User: The target is the abortive phage infection protein, or possibly one domain of it.

Target sequence: MTNEEAASLIQKLRERELESYRVSKDDFLLFRAVLTKQEDFLSFRGNAQHRGDVIYTYEPGWTK

Starting nanobody, numbered sequentially along the chain: QVQLVESGGGLVQAGGSLRLSCAASGYGITLLEVGWFRQAPGKEREGVAAMLFGNDRTLYADSVKGRFTISRDKGKNTVYLQMDSLKPEDTATYYCAAEFLDEDGYFGEQWGQGTQVTVSS

The two are predicted to dock like this:
């Protein structure tokens, strides 16, 4: 996964084009590094999965 | 395994101050983020403040900006919430939550048990 690919996925989640995206364990740190630079980082929720994958959804608000 | 231990809650008069602490423990963990959340009776849980460990970015809810300050001890995996100019509306149970990588590099999330903050008028 490249930085550009991560940014595109983040935008698709924000725009509701994707309802969710499953990030592999190997891509997690790159994906999160791009995500934490976003102004709306806290609107994204990560849910840990088996084998270290994380499913991200766009959930505006601080209601974790 | 990660454990979060909260302390510092209590009863205080309006205009007073409290300092909450959240001590995270666990061998081989890498903290990614620590956040403070609060929930008053009959209301949804809301985010109050967060600290991102990778870039030291801090984030605050609009309702607490200028009154609350999140900080950390680099050597202790301890995060603080300094709460100044407290109002009765700040009365809630305050929770810390951490996102982390465990010893094997797996993403995890853990919550503290909560500490009660009561602000009397």
């Amino acid at each position: 996964m490249t930085n550009e690919e991560a940014a595109s996925l983040i935008q698709k989640l924000r725009e509701r084009e994707l309802e969710s995206y499953r990030v592999s364990k190997d891509d997690f740190l790159l994906f999160r590094a791009v995500l934490t630079k976003q102004e709306d980082f806290l609107s994204f929720r990560g849910n840990a999965q088996h084998r270290g994958d994380v499913i991200y959804t766009y959930e505006p608000g601080w209601t974790k | 395994q990660v454990q979060l231990v909260e302390s510092g809650g209590g009863l205080v008069q309006a205009g007073g101050s409290l300092r909450l602490s959240c001590a995270a423990s666990g061998y081989g963990i890498t903290l990614l983020e620590v956040g403070w959340f609060r929930q008053a009776p009959g209301k949804e849980r809301e985010g109050v403040a967060a600290m991102l460990f990778g870039n030291d970015r801090t984030l605050y809810a609009d309702s607490v900006k200028g009154r609350f300050t999140i900080s950390r001890d680099k050597g202790k995996n301890t995060v603080y919430l300094q709460m100044d100019s407290l109002k009765p509306e700040d009365t809630a149970t305050y929770y810390c939550a951490a996102e982390f990588l465990d010893e094997d590099g797996y993403f995890g999330e853990q919550w503290g048990q909560g500490t009660q903050v009561t602000v009397s008028s």

Every structure and effect on binding here is computed, reflecting a model's judgment of the interface rather than a measurement.

The first mutant has E33→D in CDR1 and Y106→N in CDR3. E33 forms a salt bridge with target R32 and lies against F41, while Y106 rests on target K25 and G52. Is the predicted effect on affinity positive, negative, or null?

Expert: Positive, so this becomes the parent. D33 keeps both contacts with a shorter side chain. N106 stays against G52 and hydrogen-bonds to K25, as does the backbone of binder D104. Elsewhere, binder E44 and L59 pick up target T63 and F41, while binder R57 loses its bond to target Q38. A small polar partner may suit K25, though either change could be responsible.

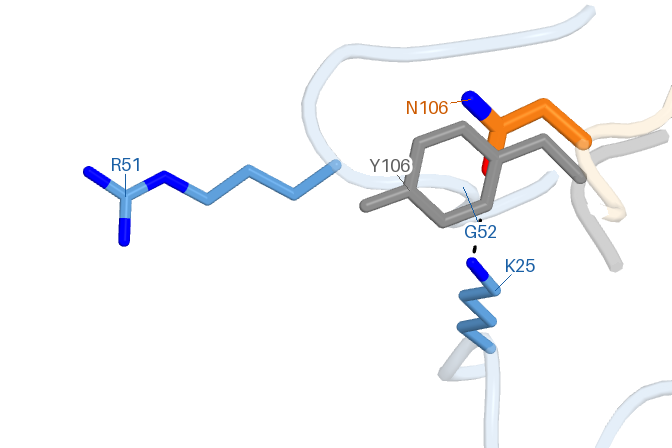
Y106→N beside target K25, R51 and G52, with the old side chain gray, the new one orange and target residues blue. Here and below, any dashes link polar atoms that lie close in one sampled model; the description keeps to bonds found in a majority of the models.

User: Say we put G105→L and N106→L into CDR3. G105 only grazes target K25, and N106 hydrogen-bonds to it. Gain, loss, or no real change in predicted binding?

Expert: A large loss, with no reliable binding pose. Leucine cannot supply N106's hydrogen bond, and replacing glycine may prevent a turn the loop needs.

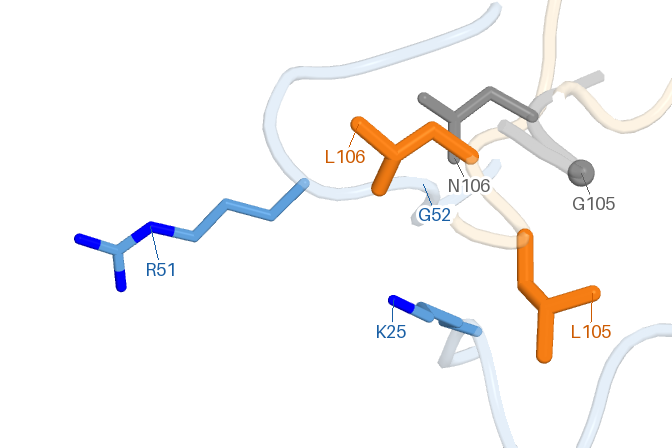
G105→L and N106→L near target K25, R51 and G52.

User: Neither V34 in CDR1 nor G54 in CDR2 touches the target consistently. Should I expect V34→M with G54→D to boost binding?

Expert: Yes, a boost is predicted, and both carry forward. Neither new residue makes a steady contact in this model, so the contacts leave the gain unexplained.

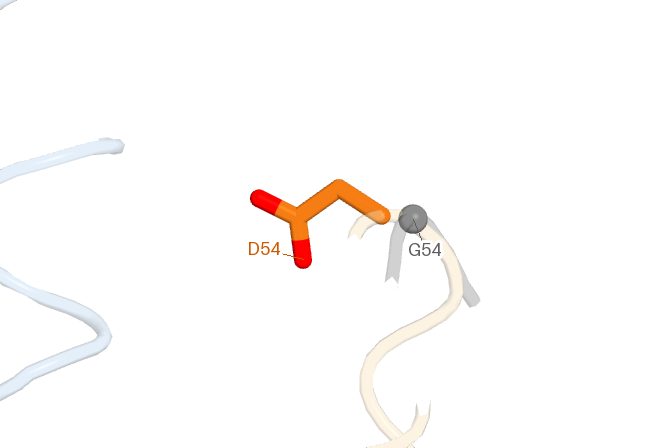
G54→D, with no target residue close enough to draw.

User: In CDR3, L101 sits against target F28 and G105 brushes K25. Up, down, or flat: where does predicted binding go with L101→V and G105→F?

Expert: Sharply down, and the model cannot place the binder with confidence. Valine may be too short to reach F28, or position 105 may again resist a bulky residue.

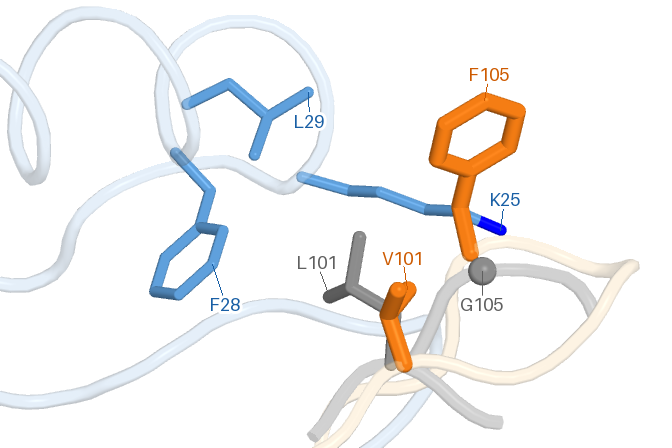
L101→V and G105→F laid onto the parent's pose, by target K25, F28 and L29.

User: Take L101→T with E109→M, both in CDR3. L101 contacts target F28, and E109 has no consistent partner. Is this predicted to improve on the parent?

Expert: No, it is a long step backward, again without a dependable pose. Threonine, like valine, is short and branches near the backbone, which suggests F28 needs leucine's reach. Losing the charge at 109 could also matter.

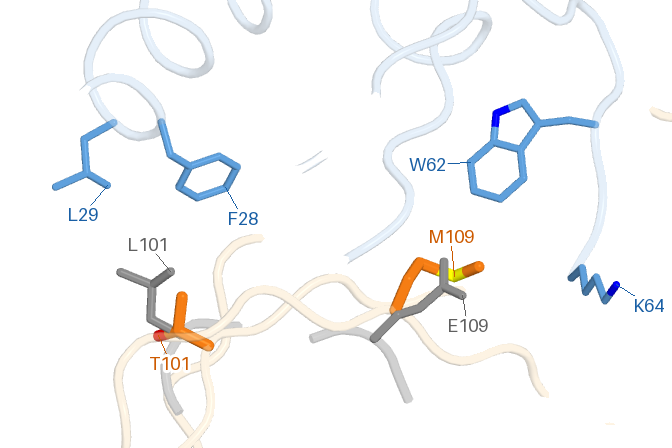
L101→T and E109→M with target F28, L29, W62 and K64.

User: A50 in CDR2 touches target L42, and F107 in CDR3 covers target F28, G46, A48 and V54. With A50→G and F107→D, is modelled binding tightened or loosened?

Expert: Greatly loosened, by the look of it, and no convincing complex forms. Aspartate would put a charge on a nonpolar patch that suits an aromatic ring, a likely cost. Glycine also removes the methyl group that meets L42.

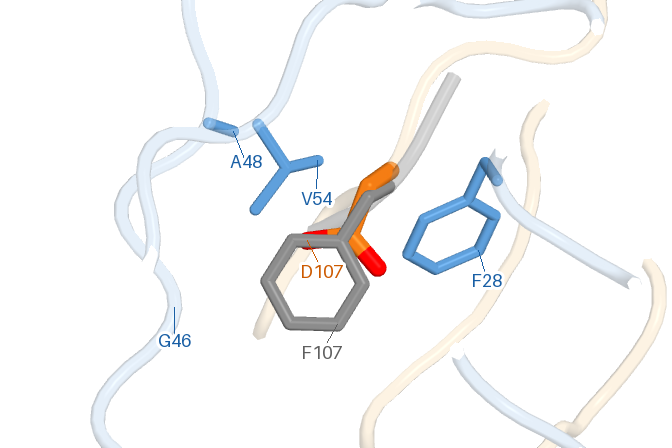
F107→D against target F28, G46, A48 and V54.

User: In CDR1, L32 leans on target F28 and R32, and D33 pairs with that arginine. Is the predicted effect of L32→I with D33→Q positive, negative, or null?

Expert: Negative. I32 keeps both contacts and adds a backbone hydrogen bond to R32, but Q33 offers only a neutral hydrogen bond in place of the salt bridge. Target L42 trades binder A50 for L59, and binder F107 slips off G46. The missing charge is a plausible cause.

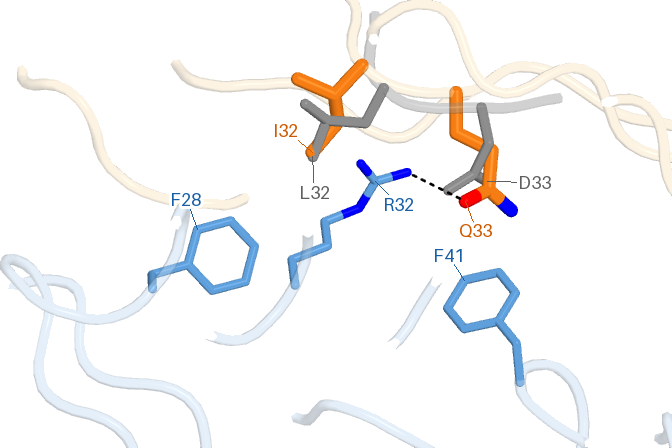
L32→I and D33→Q by target F28, R32 and F41.

User: Suppose CDR2 gets L52→I and N55→D. L52 lies against target T36 and F41, while N55 has no regular contact. Predicted gain, loss, or no real change?

Expert: A gain, making this the parent. I52 holds the same contacts, D55 has no steady partner in this model, and framework F37 now meets target L42. Isoleucine may fit more snugly, or the added acid may suit the nearby basic target residues.

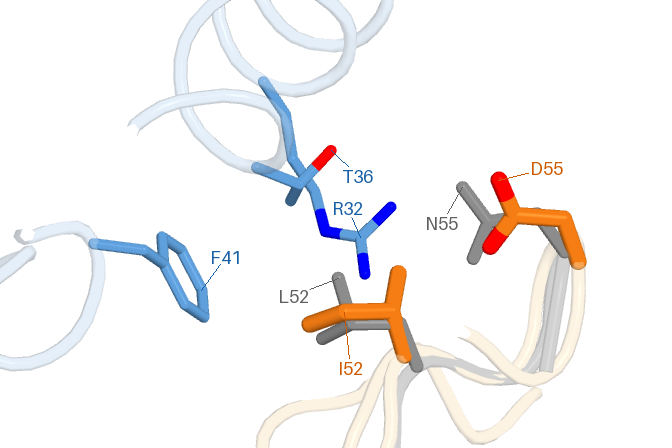
L52→I and N55→D near target R32, T36 and F41.

User: In this parent, D54 forms a salt bridge with target R32. R57, also in CDR2, hydrogen-bonds to the backbone of target T36 and rests on K37. Should I expect a boost from D54→A with R57→N?

Expert: No, expect a steep decline. A54 loses contact and N57 hardly reaches T36. Binder E99 picks up a salt bridge with R32, but that apparently cannot make up for losing both CDR2 anchors.

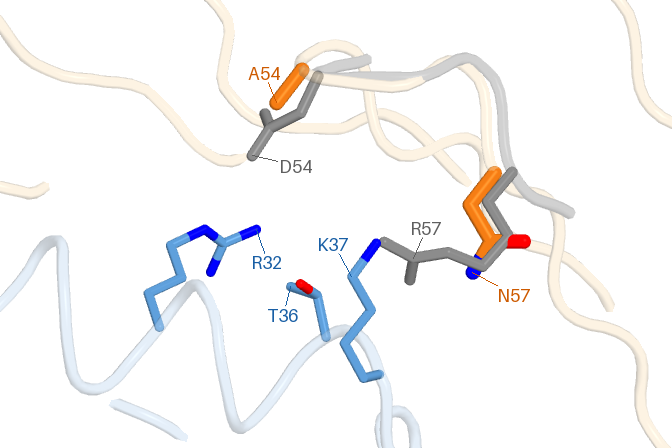
D54→A and R57→N with target R32, T36 and K37.

User: L59 in CDR2 contacts target F41, and F107 covers the patch around target F28. Does the prediction go up, down, or stay flat with L59→F and F107→Q?

Expert: Far down. F59 spreads over T36, F41 and L42, while Q107 keeps F28 and V54 but loses G46 and A48. Binder R57 and E99 gain contacts, but binder D33 leaves F41, and binder F37 and A50 leave L42. Glutamine probably covers its patch poorly, and F59 may crowd out its neighbors.

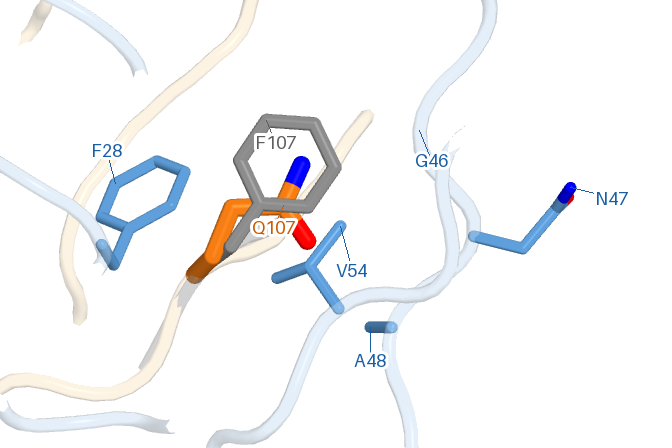
F107→Q by target F28, G46, A48 and V54.

User: Next are I29→V in CDR1 and R57→H. I29 has no lasting target contact, and R57 touches target K37 and bonds to the T36 backbone. Is that a predicted improvement on the parent?

Expert: Yes, an improvement, and both changes are kept. H57 preserves the backbone bond and lies against T36 instead of K37, while binder A50 gains target F41. Histidine may help by bonding without setting a full positive charge beside a lysine. V29 makes no steady contact, though an indirect effect is possible.

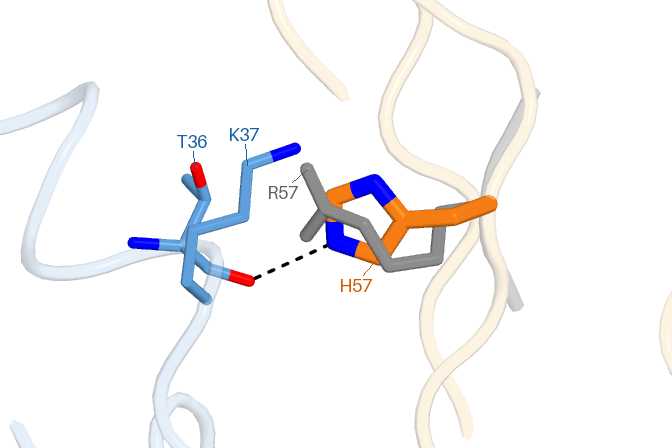
R57→H beside target T36 and K37.

User: D33 pairs with target R32, and both D33 and L59 touch target F41. Do D33→S and L59→G tighten or loosen modelled binding?

Expert: They appear to loosen it. S33 only skims R32, and G59 scarcely meets F41 or L42. Framework F37 loses target L42 and W62, and framework E44 loses G61. New salt bridges, from binder K65 to target E39 and binder E99 to R32, seem not to repay the lost charge and nonpolar cover.

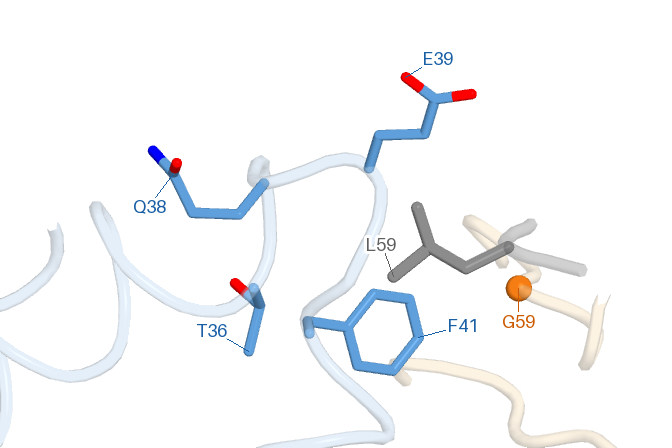
L59→G near target T36, Q38, E39 and F41.

User: D102 and G108 in CDR3 have no stable target contacts. Is the computed effect of D102→N with G108→A positive, negative, or null?

Expert: Essentially null, so the parent stays. Neither new residue engages the target, and these positions seem to tolerate modest changes.

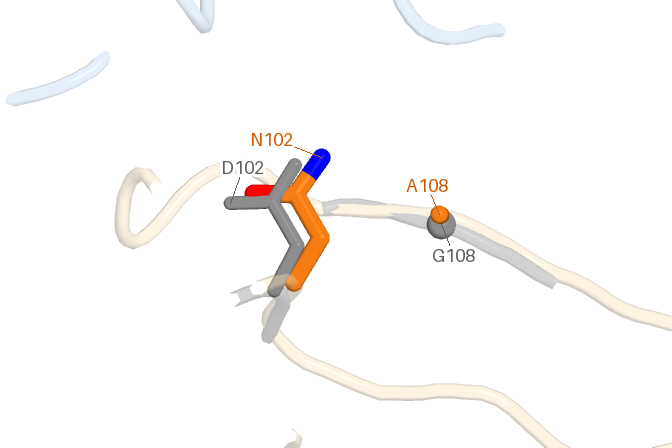
D102→N and G108→A, with no target residue near enough to show.

User: Say we combine D54→Q with G105→Y. D54 is paired with target R32, and G105 lightly touches K25. Gain, loss, or no real change in the prediction?

Expert: A heavy loss. Q54 reduces the salt bridge to a hydrogen bond, and Y105 still only brushes K25. The lost charge may combine with loop strain, since a ring at 105 adds bulk without useful contact.

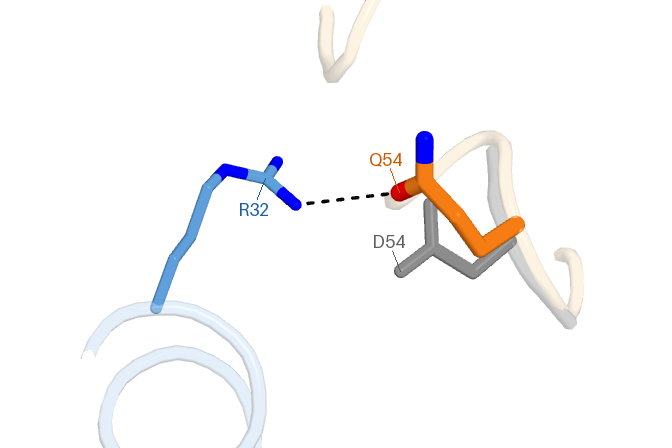
D54→Q beside target R32.

User: Should I expect D54→V with G108→A to boost binding? D54 has its salt bridge to target R32, and G108 has no steady partner.

Expert: No, a decline is predicted. V54 makes no steady contact, binder L32 loses the backbone bond it has to R32 in the parent, and binder A50 leaves target F41. Binder E99 again pairs with R32. Since G108→A seemed harmless alongside D102→N, the missing aspartate is the likelier cause.

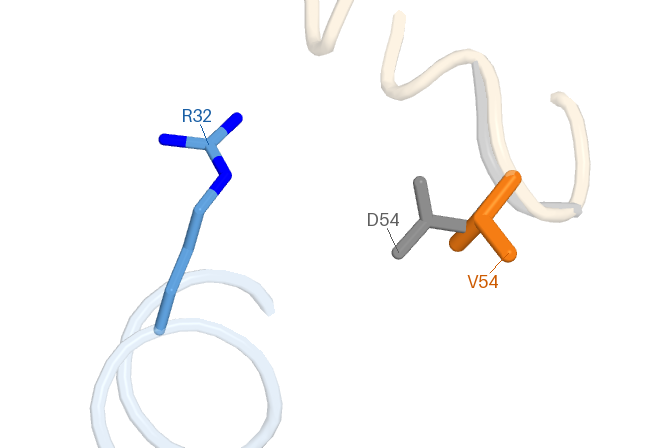
D54→V beside target R32.

User: L32 touches target F28 and R32 and bonds to the latter through its backbone. D33 contacts target R32 and F41. Is predicted binding up, down, or flat with L32→P and D33→E?

Expert: Down a long way, with no trustworthy pose. Glutamate at 33 formed the salt bridge in the starting design, so suspicion falls on proline, which restricts the backbone and may distort CDR1.

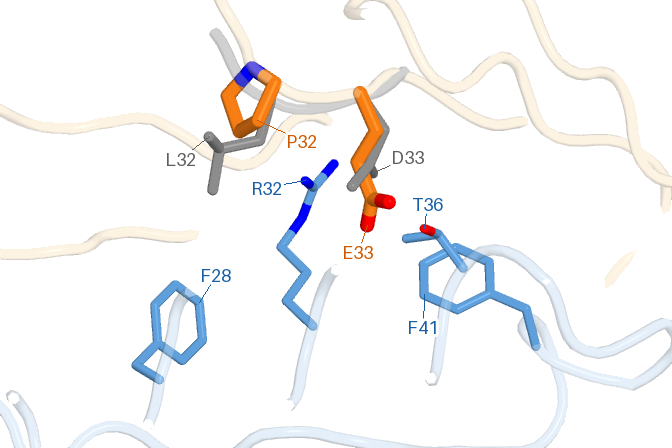
L32→P and D33→E laid onto the parent's pose, by target F28, R32, T36 and F41.

User: Consider D33→Y with N106→L. D33 pairs with target R32 and touches F41, while N106 bonds to target K25 and rests on G52. Is this predicted to beat the parent?

Expert: No, it is a step backward. Y33 lies against F41 and L42 but gives up R32, and L106 barely reaches K25 or G52. Binder A50, L101 and D104 also lose their holds on F41, F28 and K25. Nonpolar contact seems a poor trade for these polar bonds. A pose survives with L106, hinting that G105→L contributed to the earlier collapse.

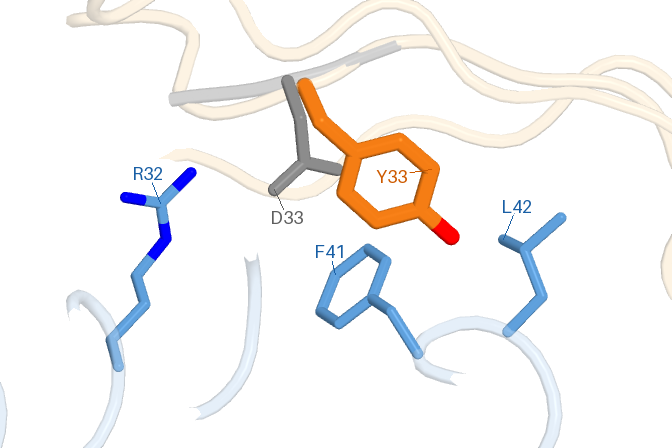
D33→Y with target R32, F41 and L42.

User: In the current parent, D55 forms a salt bridge with target K37, and F107 sits on target F28, G46, A48 and V54. With D55→V and F107→G, is binding predicted to tighten or loosen?

Expert: To loosen severely, leaving no credible pose. Glycine would leave the nonpolar patch bare, and valine cannot pair with a lysine. Large drops accompany every replacement of F107, so it is the main suspect, though never changed alone.

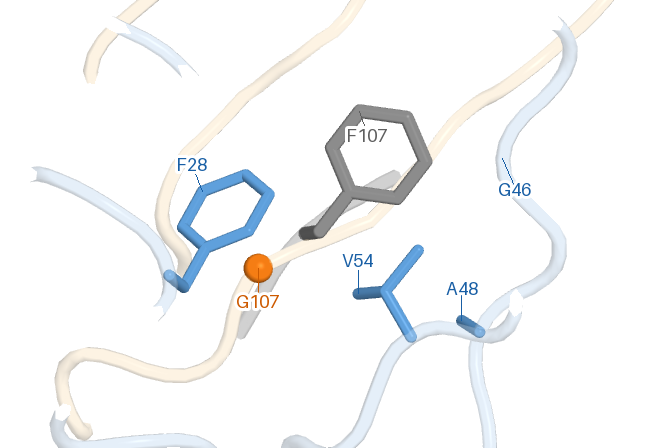
F107→G by target F28, G46, A48 and V54.

User: What about D33→N with N106→E? D33 engages target R32 and F41, and N106 engages target K25 and G52. Is the predicted effect positive, negative, or null?

Expert: Negative. E106 forms a salt bridge with K25 and keeps G52, but N33 retains only F41. Framework F37 and R45 also lose target W62. Asparagine is nearly aspartate's shape, so the charge at 33 probably matters, and a new bridge to K25 does not appear to replace it.

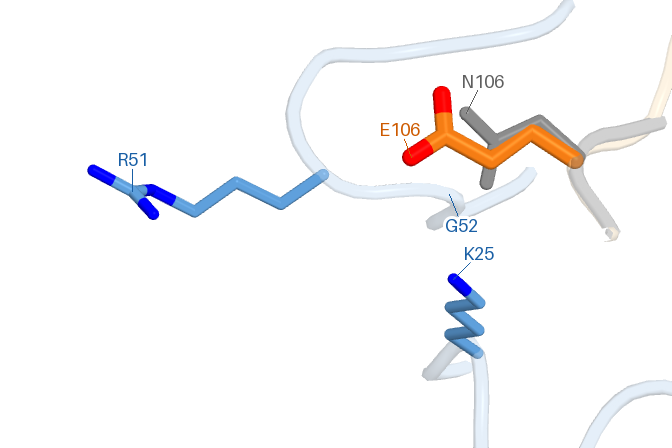
N106→E near target K25, R51 and G52.

User: Which design comes out best overall?

Expert: The parent carrying I29→V, E33→D, V34→M, L52→I, G54→D, N55→D, R57→H and Y106→N. It is predicted to bind far better than the start, with a confidently modelled interface.

Final sequence: QVQLVESGGGLVQAGGSLRLSCAASGYGVTLLDMGWFRQAPGKEREGVAAMIFDDDHTLYADSVKGRFTISRDKGKNTVYLQMDSLKPEDTATYYCAAEFLDEDGNFGEQWGQGTQVTVSS

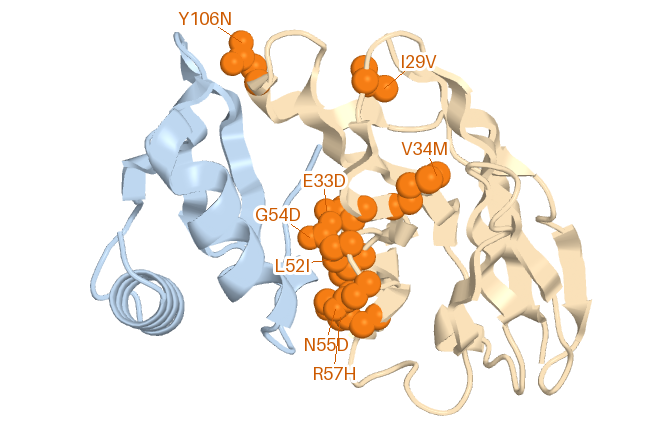
The final complex, with the target pale blue, the binder pale orange and side chains that differ from the start as orange spheres.

User: What does this target want from a binder?

Expert: The predictions favor acids facing its basic residues: binder D33 and D54 at target R32, and D55 at K37. In the final model, binder E109 also pairs with target R45. Compact hydrogen-bonding residues suit two other sites, H57 at the target's T36 backbone and N106 at K25.

They also favor nonpolar cover. Binder F107 spans target F28, G46, A48 and V54, with L32 and L101 joining it on F28. Binder A50, I52 and L59 surround target F41, while framework F37, E44, R45 and W111 meet target W62.

Because the changes come in pairs, each position's role is inferred. Still, the predictions argue against removing the charge at binder 33 or 54, losing the ring at 107, shortening L101, putting proline at 32, or replacing G105 with a bulky residue.